# Antibody substitutions against a helical site on Drosophila GH19277

Target GH19277 sequence: MSDPRIRYLKKLTNTVLFLLNRQQFHMHQIDVEQDRLKASINRSEANHKKLEHMNLIREYQLLLTECSSQLDKQQKKLYKYLEMHPDLEDVKLYQQADSDSKDSLSTA

Starting antibody Fv: VH: QITLKESGPTLVKPTQTLTLTCTVSGFYLALYYIHWIRQPPGKALEWLGVIYDNDGPDYNAAFMSRLTITKDNSKNQVVLTMNNMDPVDTATYYCAREYNYRKVFGYWGQGTLVTVSS VL: DIQMTQSPSSLSASVGDRVTITCKASQDIDDYLAWYQQKPGKAPKLLIYDATSRLTGVPDRFSGSGYGTDFTFTISSLQPEDIATYFCQQGYDIPLTFGQGTKLEIK

The predicted pose of the binder on its target:
């Protein structure tokens, strides 16, 4: 039977990994839509096309903000849990969690 | 104004297939998780499943053998299909938008009552 | 599946009373707990998420507390418009599951 603490650690890790992926996705989509907006302006396209790109950027920025907030919260939970359970540092099944959490902290 | 609205038949015979359409407005459907949740009369809500564009739908295991959820972003529509309906499937069916990656539901449709009887 | 058990199933109280509803999860769900209000014939309305966080626009007389398996929802001073069914929902694992509800009436 697996240690209940390892099950919870895996859940926190998977949540952090998911939110990291979503954060990168939103950041990428903002860049893509900013490039599309720039091209639309340079081509003197109709206002509704430019507005579509602007609206998408705004929506992705809102989602990025909420995703980043959740990521920060979940990373704090993960770090606190590892601090409270130092014997879990030897369990190599969660090495992925430590790596991904450190990467996310660098982007905050 | 963010809105979700369920539409489809309100009376279904046993063994028939139910198809419900959730039509949304006021937000970009492609960016959000949409869930289906039902409420049998006088009973607790039951979660059916969720869909997002880049991941296949996730279903409640109790229903997954007869449940399909699909999404058409260009039509602002999410479609629930449930095969082999039974009187116990009588419920108000809701679509809902997930709140900010929290698996909770901040925006709901009004619901549509589906009655399954002969 | 995670079972969510509420108590009481119904409750009658006077305007101005403090109302307390509890929700118990069949396993530890951390703080992944939400509270909803549902009036007859209407869709549920989200009040509390993450066990304690009020959604913007929800009056401060509504509050939530708890962690792990035992959660409490409180209305500090009951108002006439608070007549509804209240229920909890866990957001920890799929299938997402809901309490059976507490019907709140005013004497």
């Amino acid at each position: 039977m697996s240690d209940p603490r390892i099950r919870y650690l895996k859940k926190l890790t998977n949540t952090v990994l998911f939110l990291l992926n979503r954060q990168q996705f939103h950041m990428h989509q903002i860049d893509v839509e900013q490039d599309r907006l720039k091209a639309s302006i340079n081509r003197s396209e109709a206002n509704h096309k430019k507005l579509e790109h602007m609206n998408l950027i705004r929506e992705y920025q809102l989602l990025l903000t909420e995703c980043s907030s959740q990521l920060d919260k979940q990373q704090k939970k993960l770090y606190k849990y590892l601090e409270m359970h130092p014997d879990l540092e030897d369990v190599k099944l969660y090495q992925q969690a430590d790596s991904d959490s450190k990467d996310s902290l660098s982007t905050a | 104004q963010i809105t979700l609205k369920e539409s489809g038949p309100t009376l279904v015979k046993p063994t028939q297939t139910l198809t419900l359409t959730c039509t949304v407005s006021g937000f970009y459907l492609a960016l959000y998780y949409i869930h289906w949740i039902r409420q049998p009369p006088g009973k607790a809500l039951e979660w059916l499943g969720v869909i997002y564009d880049n991941d296949g739908p996730d279903y409640n295991a109790a229903f997954m053998s007869r449940l399909t959820i699909t999404k058409d972003n260009s039509k602002n529509q999410v479609v629930l299909t449930m095969n082999n309906m039974d009187p116990v499937d009588t419920a108000t069916y809701y679509c809902a938008r997930e709140y900010n990656y929290r698996k909770v539901f901040g925006y709901w449709g009004q619901g549509t009552l589906v009655t399954v009887s002969s | 599946d995670i079972q969510m058990t509420q108590s009481p199933s119904s409750l009658s109280a006077s305007v101005g009373d403090r109302v307390t509803i509890t929700c118990k999860a069949s396993q530890d769900i951390d703080d992944y707990l939400a509270w909803y209000q549902q009036k007859p014939g209407k869709a549920p309305k989200l009040l509390i998420y993450d066990a304690t966080s009020r959604l913007t626009g929800v009056p401060d007389r509504f509050s939530g507390s708890g962690y792990g398996t035992d959660f409490t929802f409180t209305i500090s001073s009951l108002q006439p418009e608070d007549i509804a069914t209240y229920f909890c929902q866990q957001g920890y694992d799929i299938p997402l599951t809901f309490g059976q509800g507490t019907k709140l009436e005013i004497k």

The site was mostly helical. The heavy chain faced a nonpolar patch around target F18, L19 and L63, bordered by R22, E59 and E66, while the light chain faced Y8, K11, K73 and K77. Binder residues carry H: (heavy) or L: (light), target residues have no prefix, and numbering is sequential along each chain.

All structures and binding effects were model predictions, which experiments might contradict. Each mutant was built on the running best, initially the starting design.

## 1. H:Y32D and L:Y92W

Adding H:Y32D and L:Y92W was predicted to weaken binding. H:Y32 had hydrogen-bonded to E59 and rested against E59 and L63, whereas aspartate held no lasting contact. L:W92 kept the tyrosine's K11 contacts and reached Y8, but the L:D93 salt bridge to K11 disappeared. Repulsion from E59 plausibly contributed, although neither substitution was tested alone.

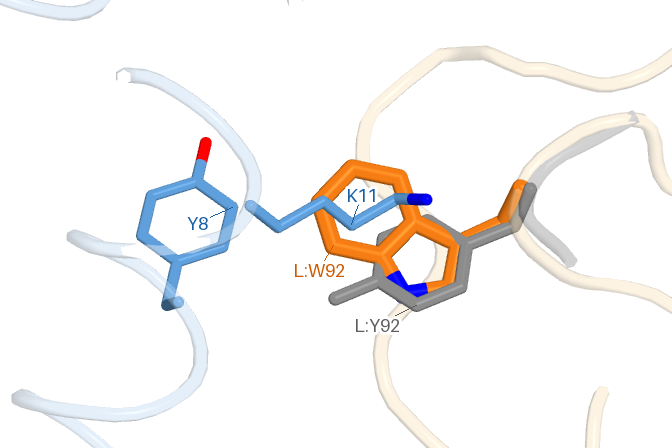
L:Y92W beside Y8 and K11, with the old side chain gray, the new one orange and target residues blue. In every panel, a dashed line is a polar contact in that particular model; the text goes by what most predictions agree on, which may be fewer bonds.

## 2. H:Y52Q and H:Y101S

When it came to H:Y52Q with H:Y101S, predicted binding got far worse. H:Y52 had hydrogen-bonded to R22, and H:Y101 had lain against F18, L19, R22 and C67 while bonding to H26. The mutant could not be placed reliably, so blaming the loss of these rings remained an inference.

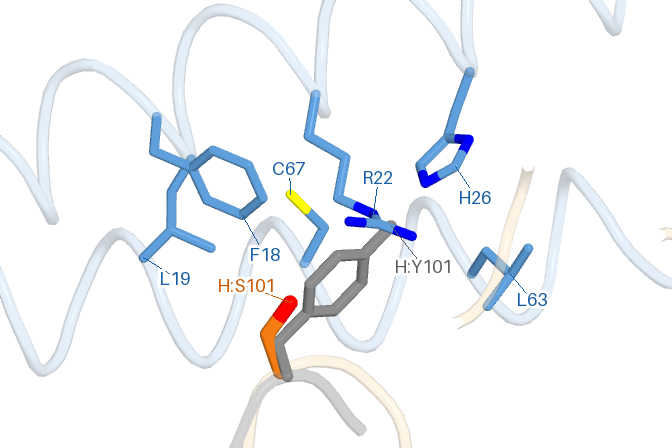
H:Y101S with F18, L19, R22, H26 and C67.

## 3. H:Y101D

With H:Y101D made, the binder was expected to bind about equally well. Aspartate still touched F18, gave up L19, H26 and C67, and formed a salt bridge with R22. Charge pairing apparently offset the lost packing. The starting design remained the running best.

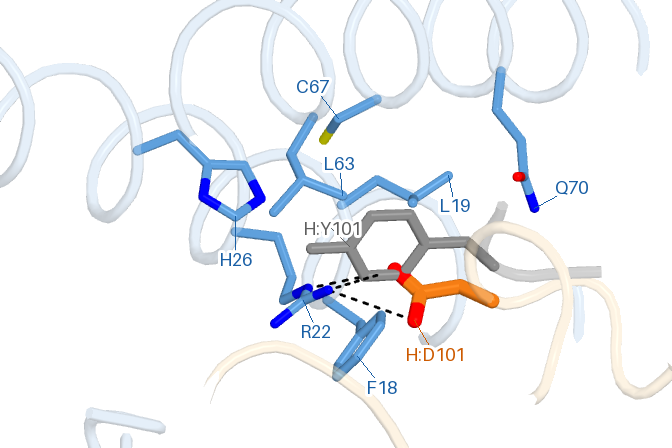
H:Y101D with F18, L19, R22 and H26.

## 4. H:N100G

H:N100G appeared to improve modelled binding. Asparagine had hydrogen-bonded to E66, and glycine only grazed E66 and Q70. However, neighboring H:Y101 gained a backbone hydrogen bond to Q70 while leaving R22, suggesting that a smaller residue let the loop settle differently. This mutant became the running best.

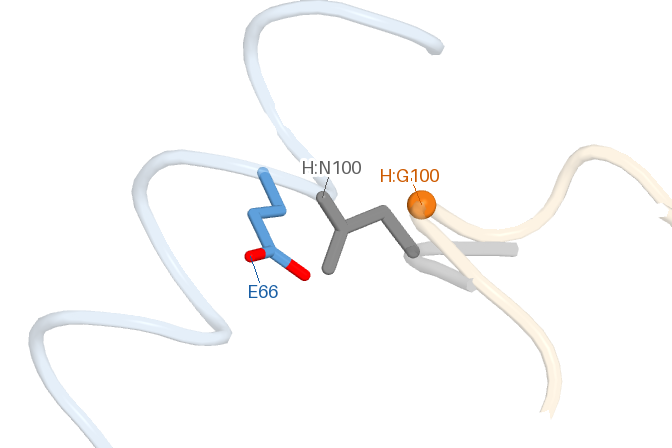
H:N100G beside E66.

## 5. H:L31F

Versus the running best, H:L31F was predicted to bind worse. Leucine had fitted against E59, Y60 and L63, and phenylalanine kept these partners and added L56. The contacts did not explain the decline, though a rigid ring may have fitted less comfortably.

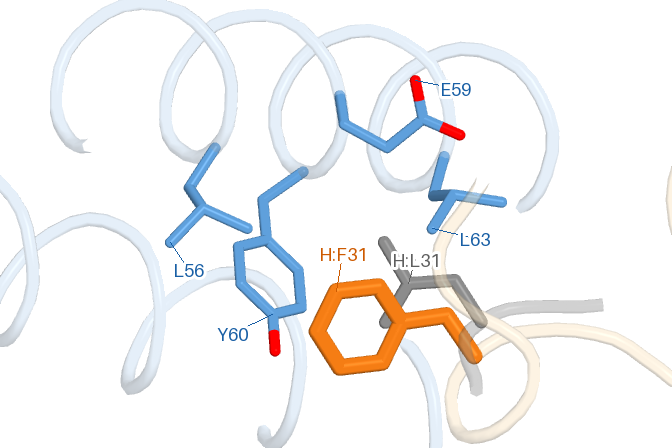
H:L31F with L56, E59, Y60 and L63.

## 6. H:K103W

Adding H:K103W left computed binding about the same. Lysine had touched the target's terminal A108 and hydrogen-bonded to its backbone. Tryptophan found no stable partner, while L:Y32 gained contacts with Q74 and K77. Either the terminal contact mattered little or those gains compensated. Lysine was retained.

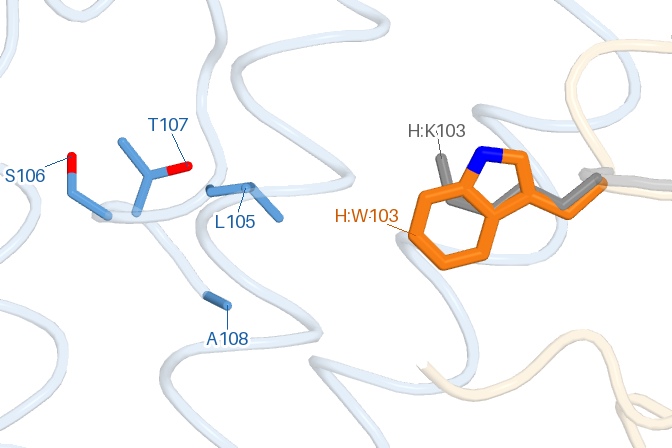
H:K103W near L105, S106, T107 and A108.

## 7. L:D50R

As for L:D50R, predicted binding got much worse. Aspartate had formed a salt bridge with K73. No dependable arrangement emerged for the mutant, but arginine presumably replaced attraction with repulsion beside this lysine-rich helix.

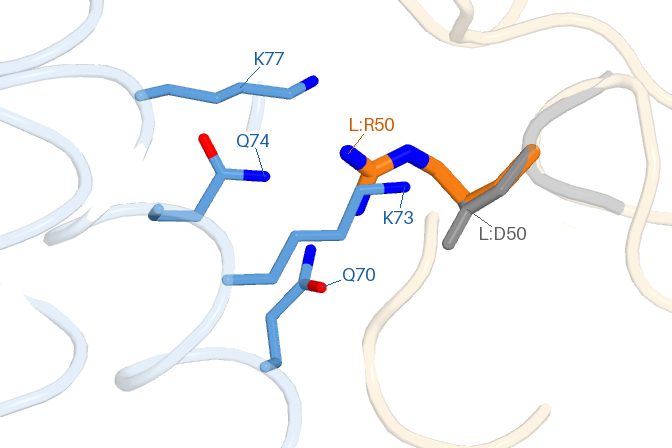
L:D50R laid onto the earlier design's pose, with Q70, K73, Q74 and K77.

## 8. L:D30V

Once L:D30V was made, the binder was expected to bind far worse. Aspartate had hydrogen-bonded to Y8 and paired with K77, whereas valine engaged nothing consistently. The binder shifted, and H:Y101 and H:R102 lost their hydrogen bonds to Q70. This carboxylate seemed to help orient the whole Fv.

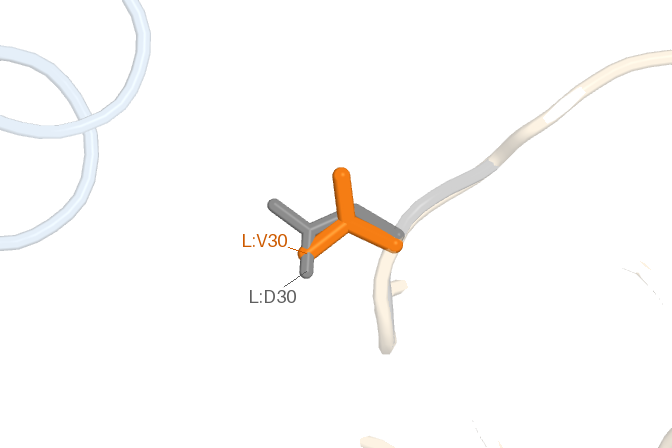
L:D30V, with the old binder laid onto the new pose and no target residue near enough to draw.

## 9. H:L31W

H:L31W appeared to impair computed binding. Tryptophan kept leucine's contacts with Y60 and L63 but exchanged E59 for F25. Since phenylalanine had also fared worse, this surface probably suited a moderate aliphatic side chain better than a bulky aromatic one.

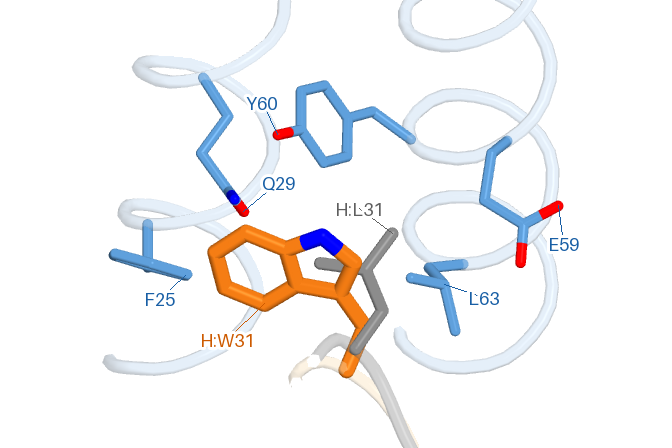
H:L31W with F25, E59, Y60 and L63.

## 10. L:Y32R

Against the running best, L:Y32R was predicted to bind far worse. Tyrosine had leaned on K11 and hydrogen-bonded to Q74. Arginine instead bonded to Q70, which lost its hydrogen bonds with H:Y101 and H:R102, and brought positive charge close to K73. Both repulsion and disturbance of the heavy-chain loop may have contributed.

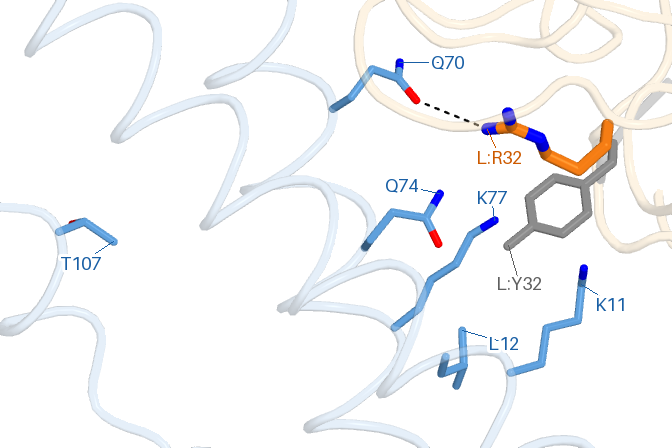
L:Y32R with K11, Q70, Q74 and K77.

## 11. H:Y101V

Adding H:Y101V was expected to make binding much weaker. Tyrosine had covered F18, L19 and C67 and hydrogen-bonded to H26 and, through backbone, Q70. The mutant's placement was too uncertain to interpret. Valine presumably offered neither tyrosine's reach nor the charge pairing available to aspartate.

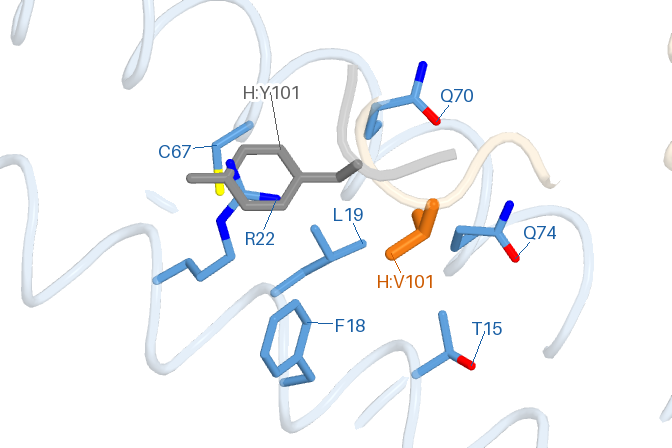
H:Y101V with F18, L19, R22, C67 and Q70.

## 12. L:D31S and L:Y32N

In the case of L:D31S with L:Y32N, modelled binding fell sharply. L:D31 had formed salt bridges with K73 and K77, but serine merely brushed K73. Asparagine lost the tyrosine's hold on K11 and Q74, and the heavy-chain hydrogen bonds to Q70 vanished too. Lost charge pairing was a plausible cause, but the substitutions' effects could not be separated.

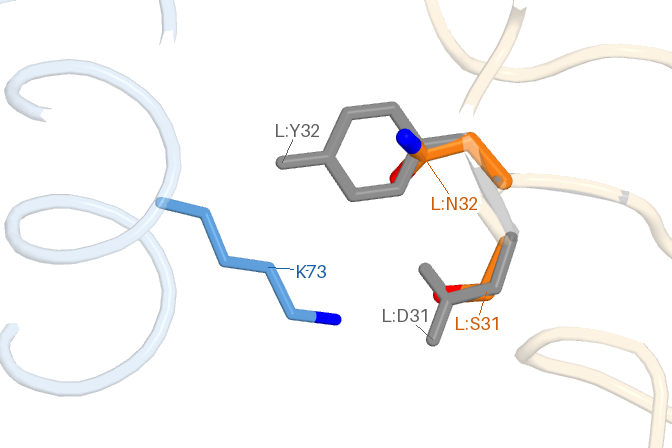
L:D31S and L:Y32N near K73, with the old binder laid onto the new pose.

## 13. L:D30Y and L:D31Y

With L:D30Y and L:D31Y made, the binder was predicted to bind far worse. L:Y30 still touched Y8, and L:Y31 lay against K77 and hydrogen-bonded to Q74. However, the aspartates' salt bridges to K73 and K77 were gone, and the binder moved. Together, the rings seemed a poor replacement for negative charge.

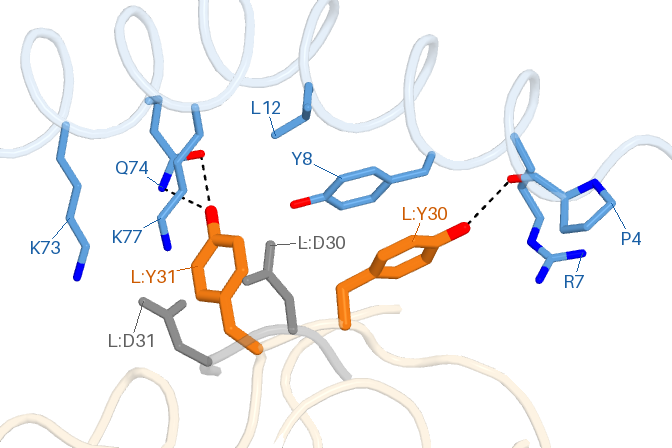
L:D30Y and L:D31Y with Y8, K73, Q74 and K77.

## 14. H:Y32I

H:Y32I appeared to weaken modelled binding. Isoleucine lost tyrosine's hydrogen bond and packing with E59 and scarcely reached L63. The binder repositioned, drawing H:Y28 and H:L31 off E59 as well. Like the earlier aspartate, isoleucine lacked the long, hydroxyl-tipped ring that probably suited this spot.

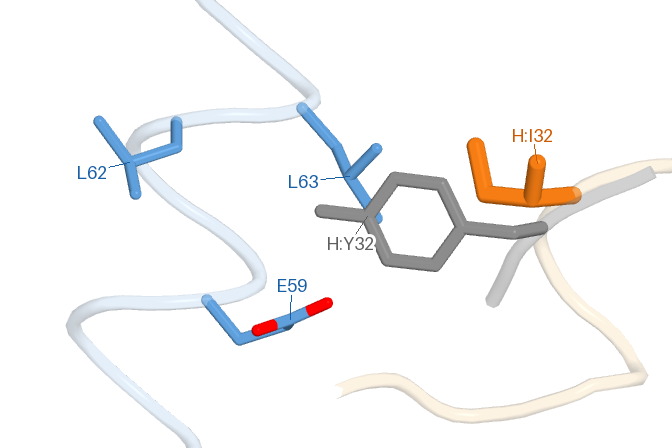
H:Y32I with E59, L62 and L63.

## 15. H:G100S

Compared with the running best, H:G100S was predicted to bind about equally well. Serine, like glycine, only skimmed E66 and Q70. This suggested that small size, more than glycine's special flexibility, explained the advantage over asparagine. Glycine stayed.

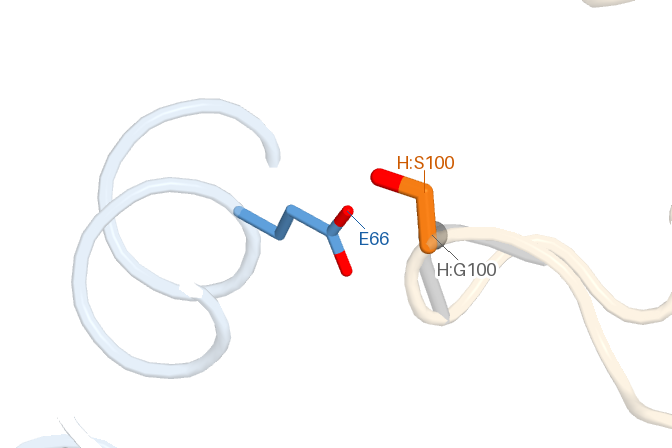
H:G100S beside E66.

## 16. H:G56S and L:Y32E

Adding H:G56S and L:Y32E was predicted to tighten binding, and both were kept. Glutamate gave up tyrosine's K11 contact, preserved the Q74 hydrogen bond and gained a salt bridge with K77. Neither H:G56 nor H:S56 made a persistent target contact. Elsewhere, H:D53 paired with R22, H:Y101 moved its packing from F18 to Q70, and H:R102 switched its hydrogen bond from Q70 to S69. A benefit from negative charge would fit the poor results with arginine and asparagine here, but an indirect contribution from H:G56S could not be excluded.

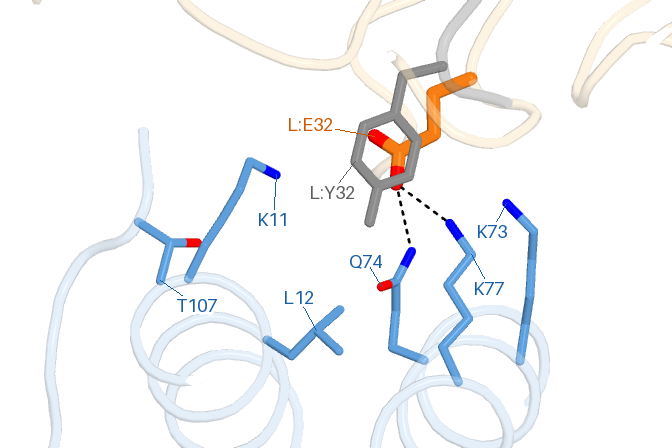
L:Y32E with K11, K73, Q74 and K77.

## The overall best design

Mutant 16, carrying H:G56S, H:N100G and L:Y32E, was the overall best. It had a confidently modelled interface and was predicted to bind far better than the start.

Final sequence: VH: QITLKESGPTLVKPTQTLTLTCTVSGFYLALYYIHWIRQPPGKALEWLGVIYDNDSPDYNAAFMSRLTITKDNSKNQVVLTMNNMDPVDTATYYCAREYGYRKVFGYWGQGTLVTVSS VL: DIQMTQSPSSLSASVGDRVTITCKASQDIDDELAWYQQKPGKAPKLLIYDATSRLTGVPDRFSGSGYGTDFTFTISSLQPEDIATYFCQQGYDIPLTFGQGTKLEIK

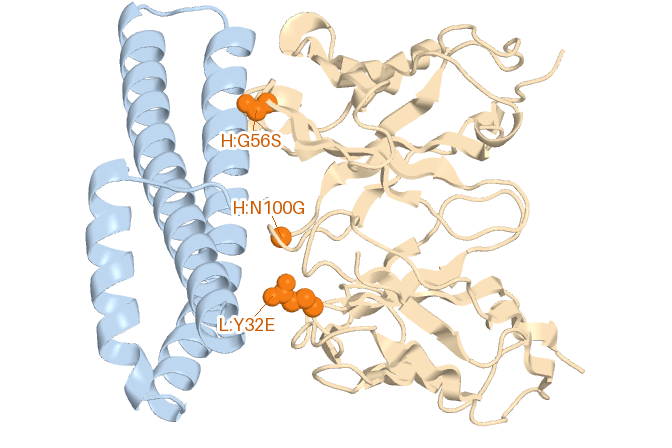
The final complex, with the target pale blue, the binder pale orange and side chains differing from the start as orange spheres.

## What this target wanted from a binder

On the light chain, the predictions favored acidic side chains facing K73 and K77: L:D30, L:D31, L:D50 and, tested only alongside H:G56S, L:E32. On the heavy chain, they favored medium-sized aliphatic H:L31 and hydrogen-bonding aromatic H:Y32 against E59 and L63, with a small residue at H:100. Tyrosine suited H:101, although aspartate paired with R22 did about as well in the starting background.

The predictions argued against arginine at L:32 or L:50, neutralizing the light chain's acidic cluster, bulky rings at H:31, and swapping H:Y32 or H:Y101 for a shorter, branched nonpolar side chain.